# Substitutions in a minibinder against UPF0225 protein Cgl1438/cg1626

The target is UPF0225 protein Cgl1438/cg1626, from Actinomycetes.

Target sequence: MGKRCPCGTGLTYGECCYRFHSGEWVAPTAEALMRSRFTAFAVGNSQYLLDTWDPETRPSELGLDMGIDFYRLDILETTGGGPFDSTGTVKFQAFYKGLASGVQEEDSTFRKVNGAWVYSTGDVD

Starting binder sequence: DHFANPAIERLVREMERRLEAATSPSEFFRTYREYRARLERMEEEAGGRDAEEFRKGFAAMDRIFQRLLRDHLRL

The two are predicted to dock like this:
């Protein structure tokens, strides 16, 4: 049985972001990609993060043994990023706890590469 | 922060320098865990002595971690 999905849709992980992580679904919008990537950080799916990263900005490796747990995502604002757009942004707050507790606010930029949304860069304040 | 305990101060400042110098997220998180664990061991060995200084040390490490995390992790 799945736990509630970390992205905040109210569905279980198996009903929601697992379908993106398994490859059954492809994110149709930048917001959907952001939610699926947040969940990947929360569950430790580093491969999904690398697979959905803009090849031009992708790190060569990504370690997720962090000592903190991301547990809440609040989407604050989006621009573009719809099913027929080629670029978009998502501004959000990501809450974490563990060895340290806090909130990271980021304004992330997404674009389509070969018809699929990828994460390009984030602006953090 | 200023510390009355020089060992705690040295550890916190050393952690900050190492976190600032980290070149990967993996190094950043590993470094934080290592220094956090060292301070915890020091506190255990102190057996309740210097309690306020240890609280200040942990609070300082937390603030430094939160401030520098912005440079090492993007979602």
């Amino acid at each position: 049985m799945g736990k509630r999905c970390p992205c905040g849709t109210g569905l279980t992980y198996g009903e929601c972001c697992y379908r993106f992580h398994s490859g059954e679904w492809v994110a149709p919008t930048a917001e959907a990609l952001m939610r699926s990537r947040f969940t990947a950080f929360a569950v430790g799916n580093s491969q999904y993060l690398l697979d959905t990263w803009d090849p031009e900005t992708r790190p060569s490796e990504l370690g997720l043994d962090m000592g903190i747990d991301f547990y809440r995502l609040d989407i604050l604002e989006t621009t573009g990023g719809g099913p027929f757009d080629s670029t978009g942004t998502v501004k959000f707050q990501a809450f974490y706890k563990g060895l340290a507790s806090g909130v990271q606010e980021e304004d992330s930029t997404f674009r389509k590469v070969n018809g699929a949304w990828v994460y390009s860069t984030g602006d953090v304040d | 922060d200023h510390f009355a305990n020089p060992a705690i101060e040295r550890l916190v400042r050393e952690m900050e320098r190492r976190l600032e110098a980290a070149t990967s997220p993996s190094e950043f998180f590993r470094t934080y865990r290592e220094y956090r664990a060292r301070l915890e061991r020091m506190e255990e060995e102190a057996g309740g002595r210097d309690a306020e200084e240890f609280r200040k040390g942990f609070a300082a490490m937390d603030r430094i971690f939160q401030r520098l995390l912005r440079d090492h992790l993007r979602l």

Every structure and binding outcome here is computed, not measured.

## R36K

Problem: R36, in the binder's second helix, only grazes target L99. What happens when it becomes lysine?

Solution: The variant outperforms the starting design in silico and is carried forward. Binder residues K36 and Y32 both gain hydrogen bonds to the backbone of target L99, although binder Q66 loses its bond to target S101. The shorter lysine may place its charge better against the target's backbone.

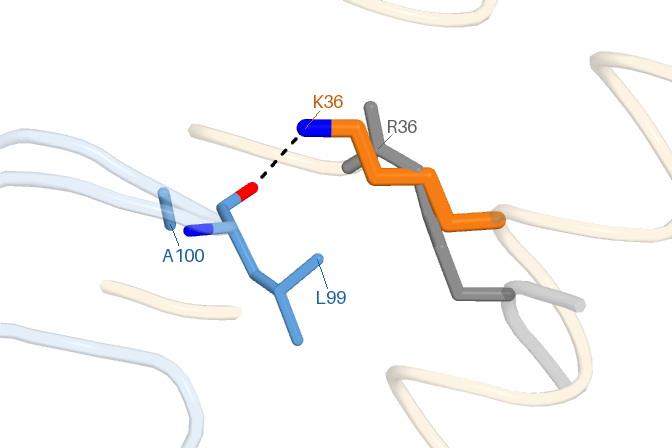
R36K near target L99 and A100, with the old side chain gray, the new one orange and target residues blue. Dashes in these pictures mark polar contacts in a single prediction; the description keeps to bonds found in a majority of the models.

## Y32F

Problem: In the same helix, Y32 rests against target L99 and A100 and hydrogen bonds to the L99 backbone. How does phenylalanine compare?

Solution: It outperforms the best design so far in silico, and Y32F is kept. The hydrogen bond goes while both packing contacts remain, suggesting that the ring is what suits this nonpolar patch.

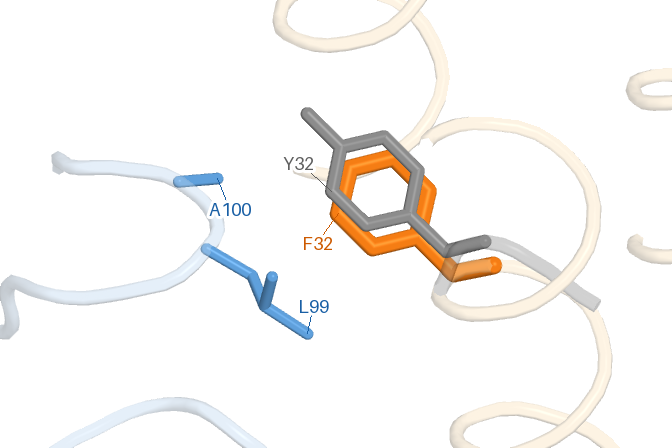
Y32F beside target L99 and A100.

## K36H

Problem: Binder K36 hydrogen bonds to the backbone of target L99. What does histidine do here?

Solution: The computed result is about even, so lysine stays. H36 lies against L99 without that bond, while binder R33 adds contacts with target D65 and G67. Gains and losses may cancel.

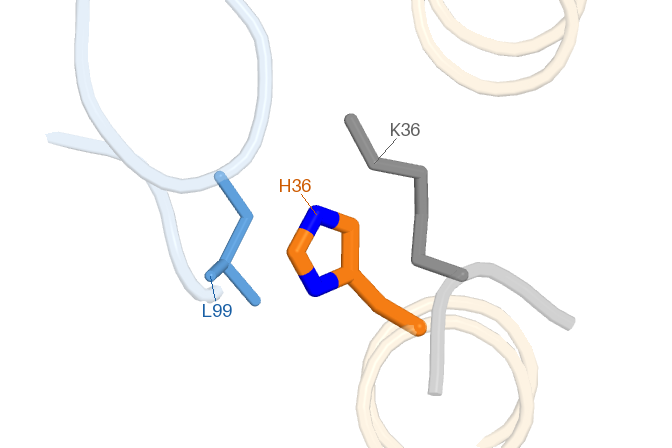
K36H beside target L99.

## F29Y

Problem: F29, in the binder's second helix, sits against target M66. What comes of adding a hydroxyl with tyrosine?

Solution: In silico, the variant underperforms the best design so far. Y29 still meets M66 and hydrogen bonds appear elsewhere, but binder F65 and R74 lose their packing with target Y96 and E106, respectively. The hydroxyl may shift how the binder sits.

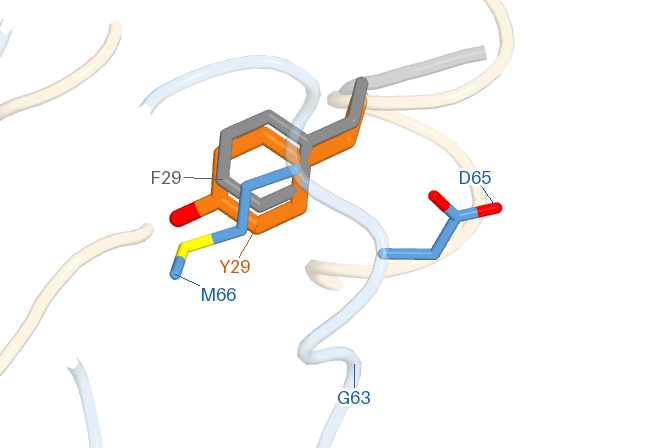
F29Y near target G63, D65 and M66.

## D71R

Problem: D71, in the binder's third helix, has no lasting contact with the target. Does reversing its charge matter?

Solution: The predictions are roughly level, and aspartate stays. Arginine finds no steady partner either, which probably explains the indifference.

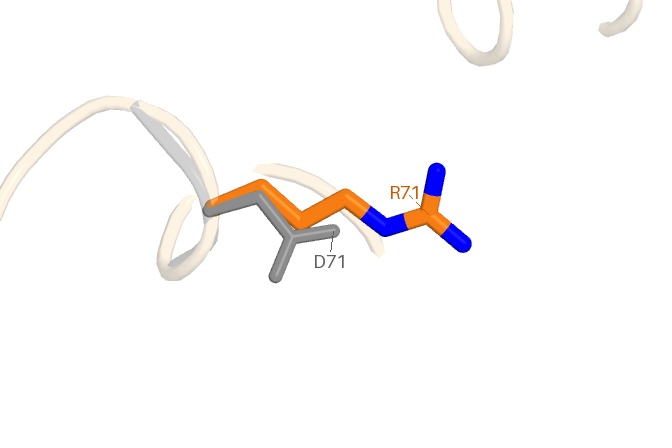
D71R, with no target residue near enough to draw.

## R70K

Problem: Neighboring binder residue R70 touches target V124 and hydrogen bonds to the backbone of target D125. How does lysine fare?

Solution: It about matches the best design so far in silico and is not adopted. K70 keeps the V124 contact without the hydrogen bond, so that bond seems to contribute little.

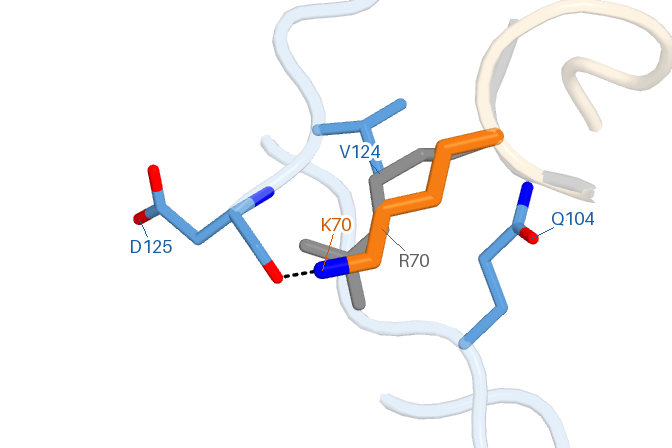
R70K near target Q104, V124 and D125.

## L69K

Problem: L69, in the binder's third helix, lies against target Y96 and Q104. What follows from putting lysine there?

Solution: The variant underperforms by a wide margin in silico. K69 still touches Y96 and hydrogen bonds to Q104, but binder F65 loses target I68 and Y96, and binder L73 loses target F70. A charge probably disturbs this hydrophobic cluster more than a hydrogen bond can repay.

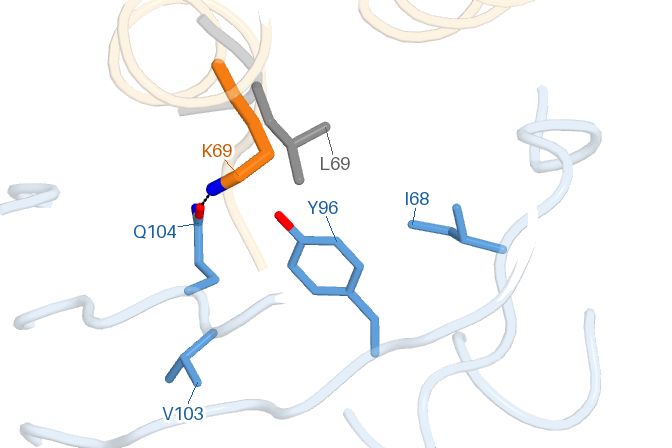
L69K among target I68, Y96, V103 and Q104.

## L75M

Problem: The binder's last residue, L75, nestles among target F41, F70 and F92, with a backbone hydrogen bond to target E106. What does methionine change?

Solution: Computed performance is essentially unchanged, and leucine remains. M75 keeps those contacts and also reaches target F38 and A94. The cost of ordering a more flexible side chain may offset the added packing.

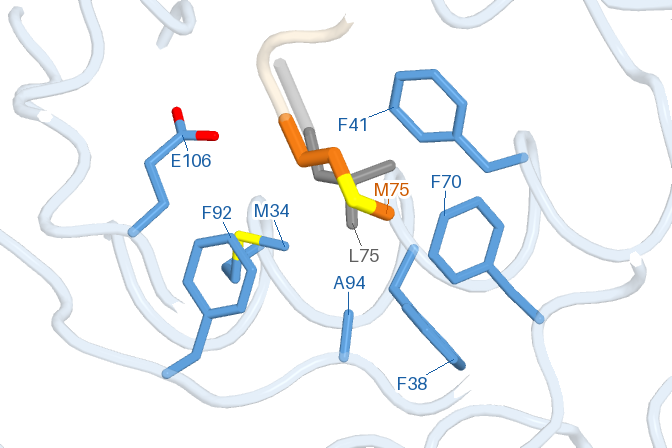
L75M among target residues including F38, F41, F70, F92 and A94.

## F32I

Problem: Binder F32 covers target L99 and A100. How does isoleucine, also hydrophobic, compare?

Solution: In silico it greatly underperforms the best design so far. I32 only brushes L99 and loses A100, and binder F65 and L73 also lose some packing. Tyrosine and phenylalanine both span this patch, so the position appears to need a ring's reach.

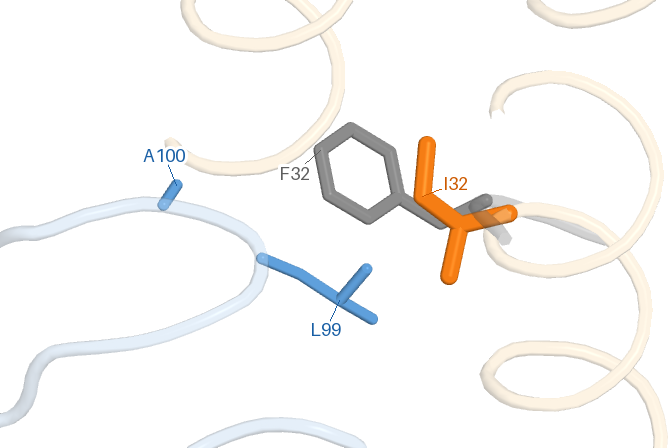
F32I beside target L99 and A100.

## R74F

Problem: R74, in the binder's tail, lies along target E106 and V124 and hydrogen bonds to the backbone of target G122. What if it becomes phenylalanine?

Solution: This substitution underperforms in silico. F74 touches all three residues but loses the hydrogen bond. A neutral ring probably also suits acidic E106 less well than a positive charge does.

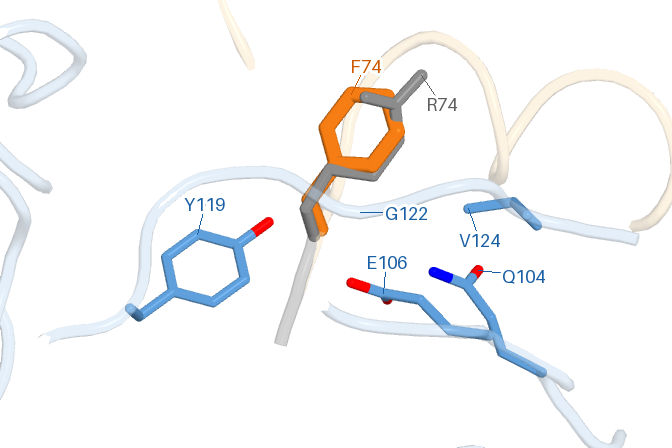
R74F near target residues including E106, G122 and V124.

## F29L

Problem: Binder F29 meets target M66 with an aromatic ring. What happens with leucine in its place?

Solution: The variant underperforms heavily in silico. L29 still touches M66, so the contacts alone do not explain the drop. One possibility is that a broad ring fits against methionine and its sulfur better than a branched chain.

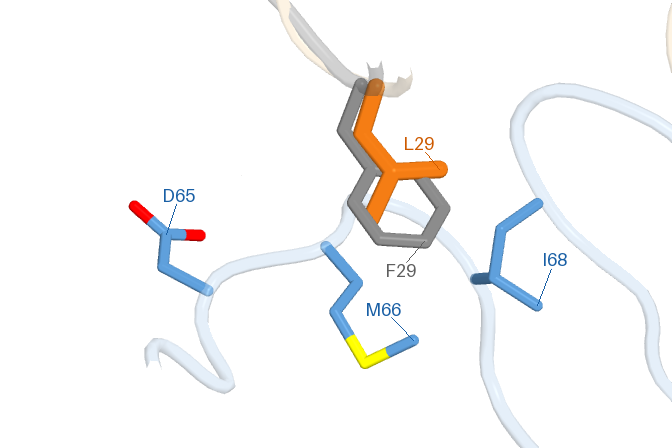
F29L near target D65, M66 and I68.

## F29R

Problem: Target M66, the partner of binder F29, neighbors acidic D65. How does arginine fare at binder position 29?

Solution: Arginine underperforms phenylalanine in silico. It touches target M66, G67 and L99 and forms a salt bridge with D65, but binder R33 loses its own bridge to D65 and binder L73 leaves M66. The new bridge seems merely to replace an existing one, at the price of the ring.

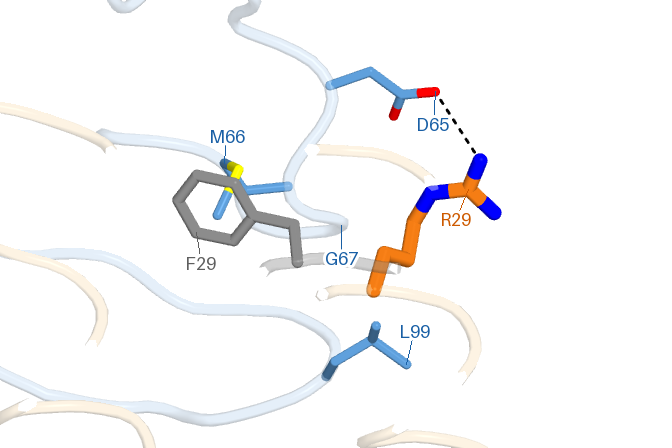
F29R among target D65, M66, G67 and L99.

## L73P

Problem: In the binder's tail, L73 contacts target F41, M66 and F70, and its backbone hydrogen bonds to target Q104. What does proline do?

Solution: The variant severely underperforms in silico. No reliable bound arrangement emerges, so its contacts are unknown. Proline lacks an amide hydrogen, restricts the backbone and has less reach than leucine, any of which could unseat the tail.

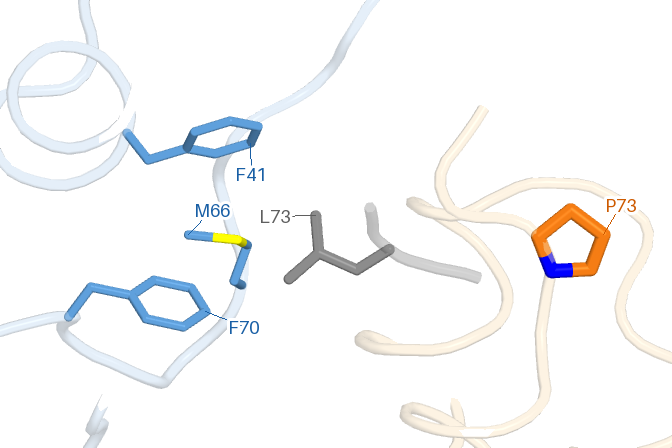
L73P laid onto the earlier design's pose, near target F41, M66 and F70.

## D62N

Problem: D62, in the binder's third helix, rests on target A100. What is the effect of its neutral counterpart, asparagine?

Solution: The variant far outperforms the best design so far in silico, and D62N is carried forward. N62 keeps A100 and adds a hydrogen bond to the backbone of target S101, while binder K36 gains packing with target L99. The amide can donate a hydrogen bond, unlike aspartate, and is probably easier to bury against this loop.

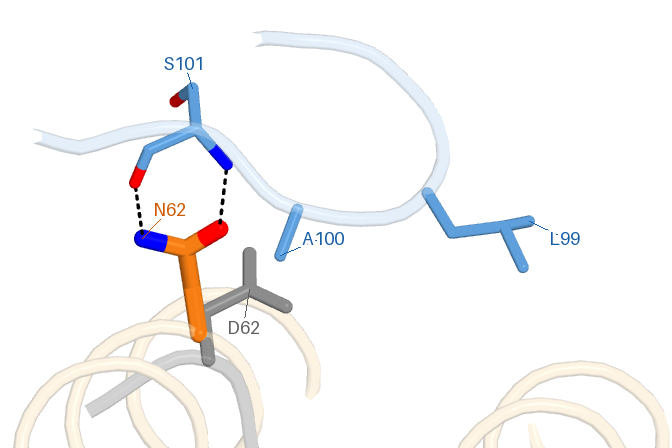
D62N beside target L99, A100 and S101.

## L75Y

Problem: Binder L75 sits in a pocket lined by target F41, F70 and F92. How does tyrosine do among these rings?

Solution: It underperforms sharply in silico. Yet Y75 adds contacts with target M34, F38, A94 and Q104, plus a backbone hydrogen bond to target R37. Since flexible methionine is tolerated, the trouble may be crowding by a rigid ring or burial of its hydroxyl.

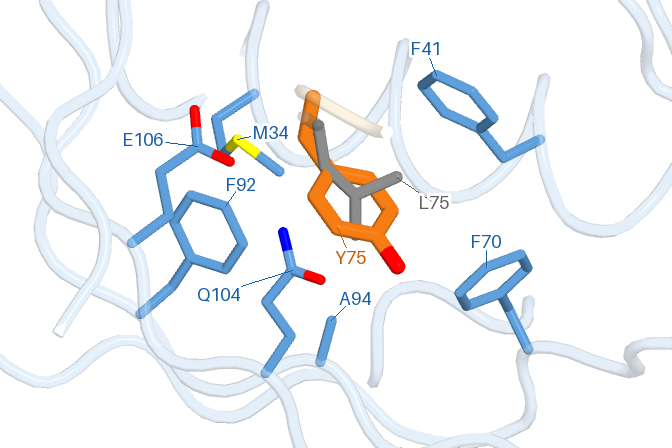
L75Y among target residues including M34, F41, F70 and F92.

## S26V

Problem: S26, in the binder's second helix, has no regular partner on the target. Does valine make a difference?

Solution: The two come out about equal in silico, and serine stays. V26 likewise makes no lasting contact, so the position probably lies outside the working interface.

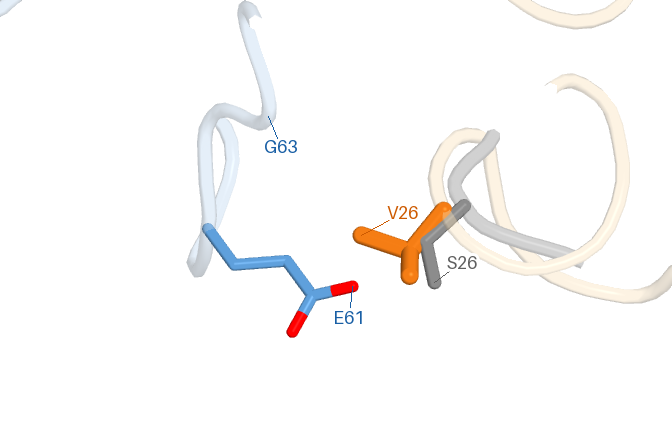
S26V near target E61 and G63.

## K36H again

Problem: Binder K36 now both touches target L99 and hydrogen bonds to its backbone. How does histidine compare in this setting?

Solution: It again roughly ties in silico, and lysine is retained. This time H36 makes both interactions, suggesting that either side chain can serve this loop.

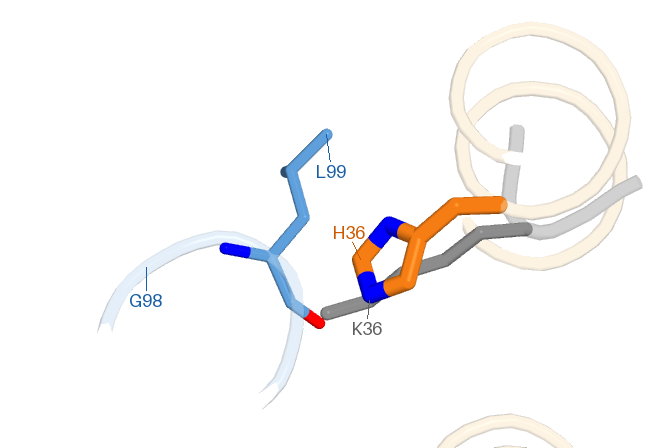
K36H beside target G98 and L99.

## R70K again

Problem: In the best design so far, binder R70 touches only target V124. What does lysine do now?

Solution: The prediction hardly moves, and arginine stays. K70 preserves the contact, which the long hydrocarbon stem of either residue can probably supply.

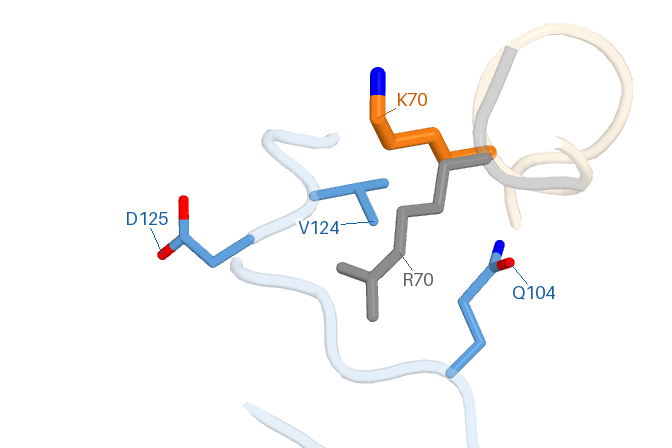
R70K beside target Q104, V124 and D125.

## L69F

Problem: Binder L69 leans on target Y96. What happens when it grows to phenylalanine?

Solution: The variant underperforms the best design so far in silico. F69 keeps Y96 and reaches target F70, but binder R33 loses its salt bridge with target D65, and binder K36 its packing with target L99. The extra bulk may push the binder's second helix out of position.

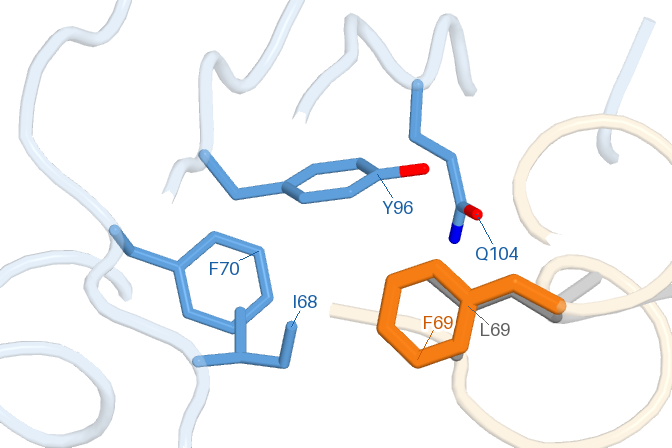
L69F among target I68, F70, Y96 and Q104.

## The resulting design

The best design overall carries Y32F, R36K and D62N, and far outperforms the starting design in silico, with a confidently predicted interface.

Final binder sequence: DHFANPAIERLVREMERRLEAATSPSEFFRTFREYKARLERMEEEAGGRDAEEFRKGFAAMNRIFQRLLRDHLRL

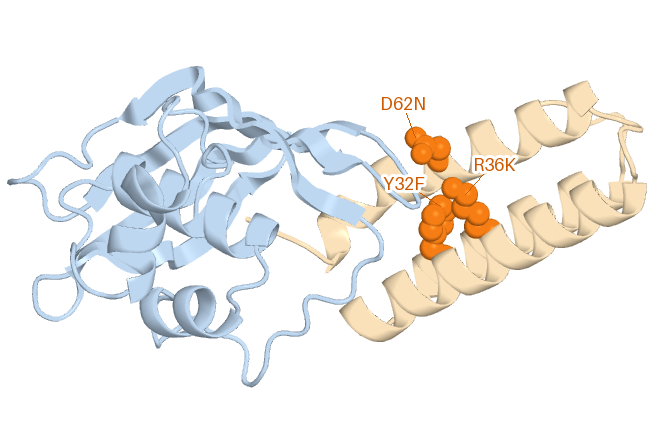
The final complex, with the target pale blue, the binder pale orange and the substituted side chains as orange spheres.

## What this target wants from a binder

The predictions favor closely fitted hydrophobic side chains. Phenylalanine does best of those tried at binder position 29, against target M66, and at 32, over target L99 and A100. Binder F65 and L69 meet target Y96, while binder L73 and L75 engage target F41 and F70. Methionine also serves at 75.

The favored polar contacts mostly involve the target's backbone: asparagine at binder position 62 with target S101, lysine or histidine at 36 with target L99, and arginine at 74 with target G122. Binder R33 adds a salt bridge to target D65, and the tail's backbone bonds to target Q104 and E106. Binder positions 26, 70 and 71 tolerate the substitutions tried.

On the binder, the predictions argue against tyrosine, leucine or arginine at 29, isoleucine at 32, aspartate at 62, lysine or phenylalanine at 69, proline at 73, phenylalanine at 74 and tyrosine at 75. Several of these touch more of the target and still underperform, so a side chain's shape and polarity appear to matter more for predicted binding than how many residues it reaches.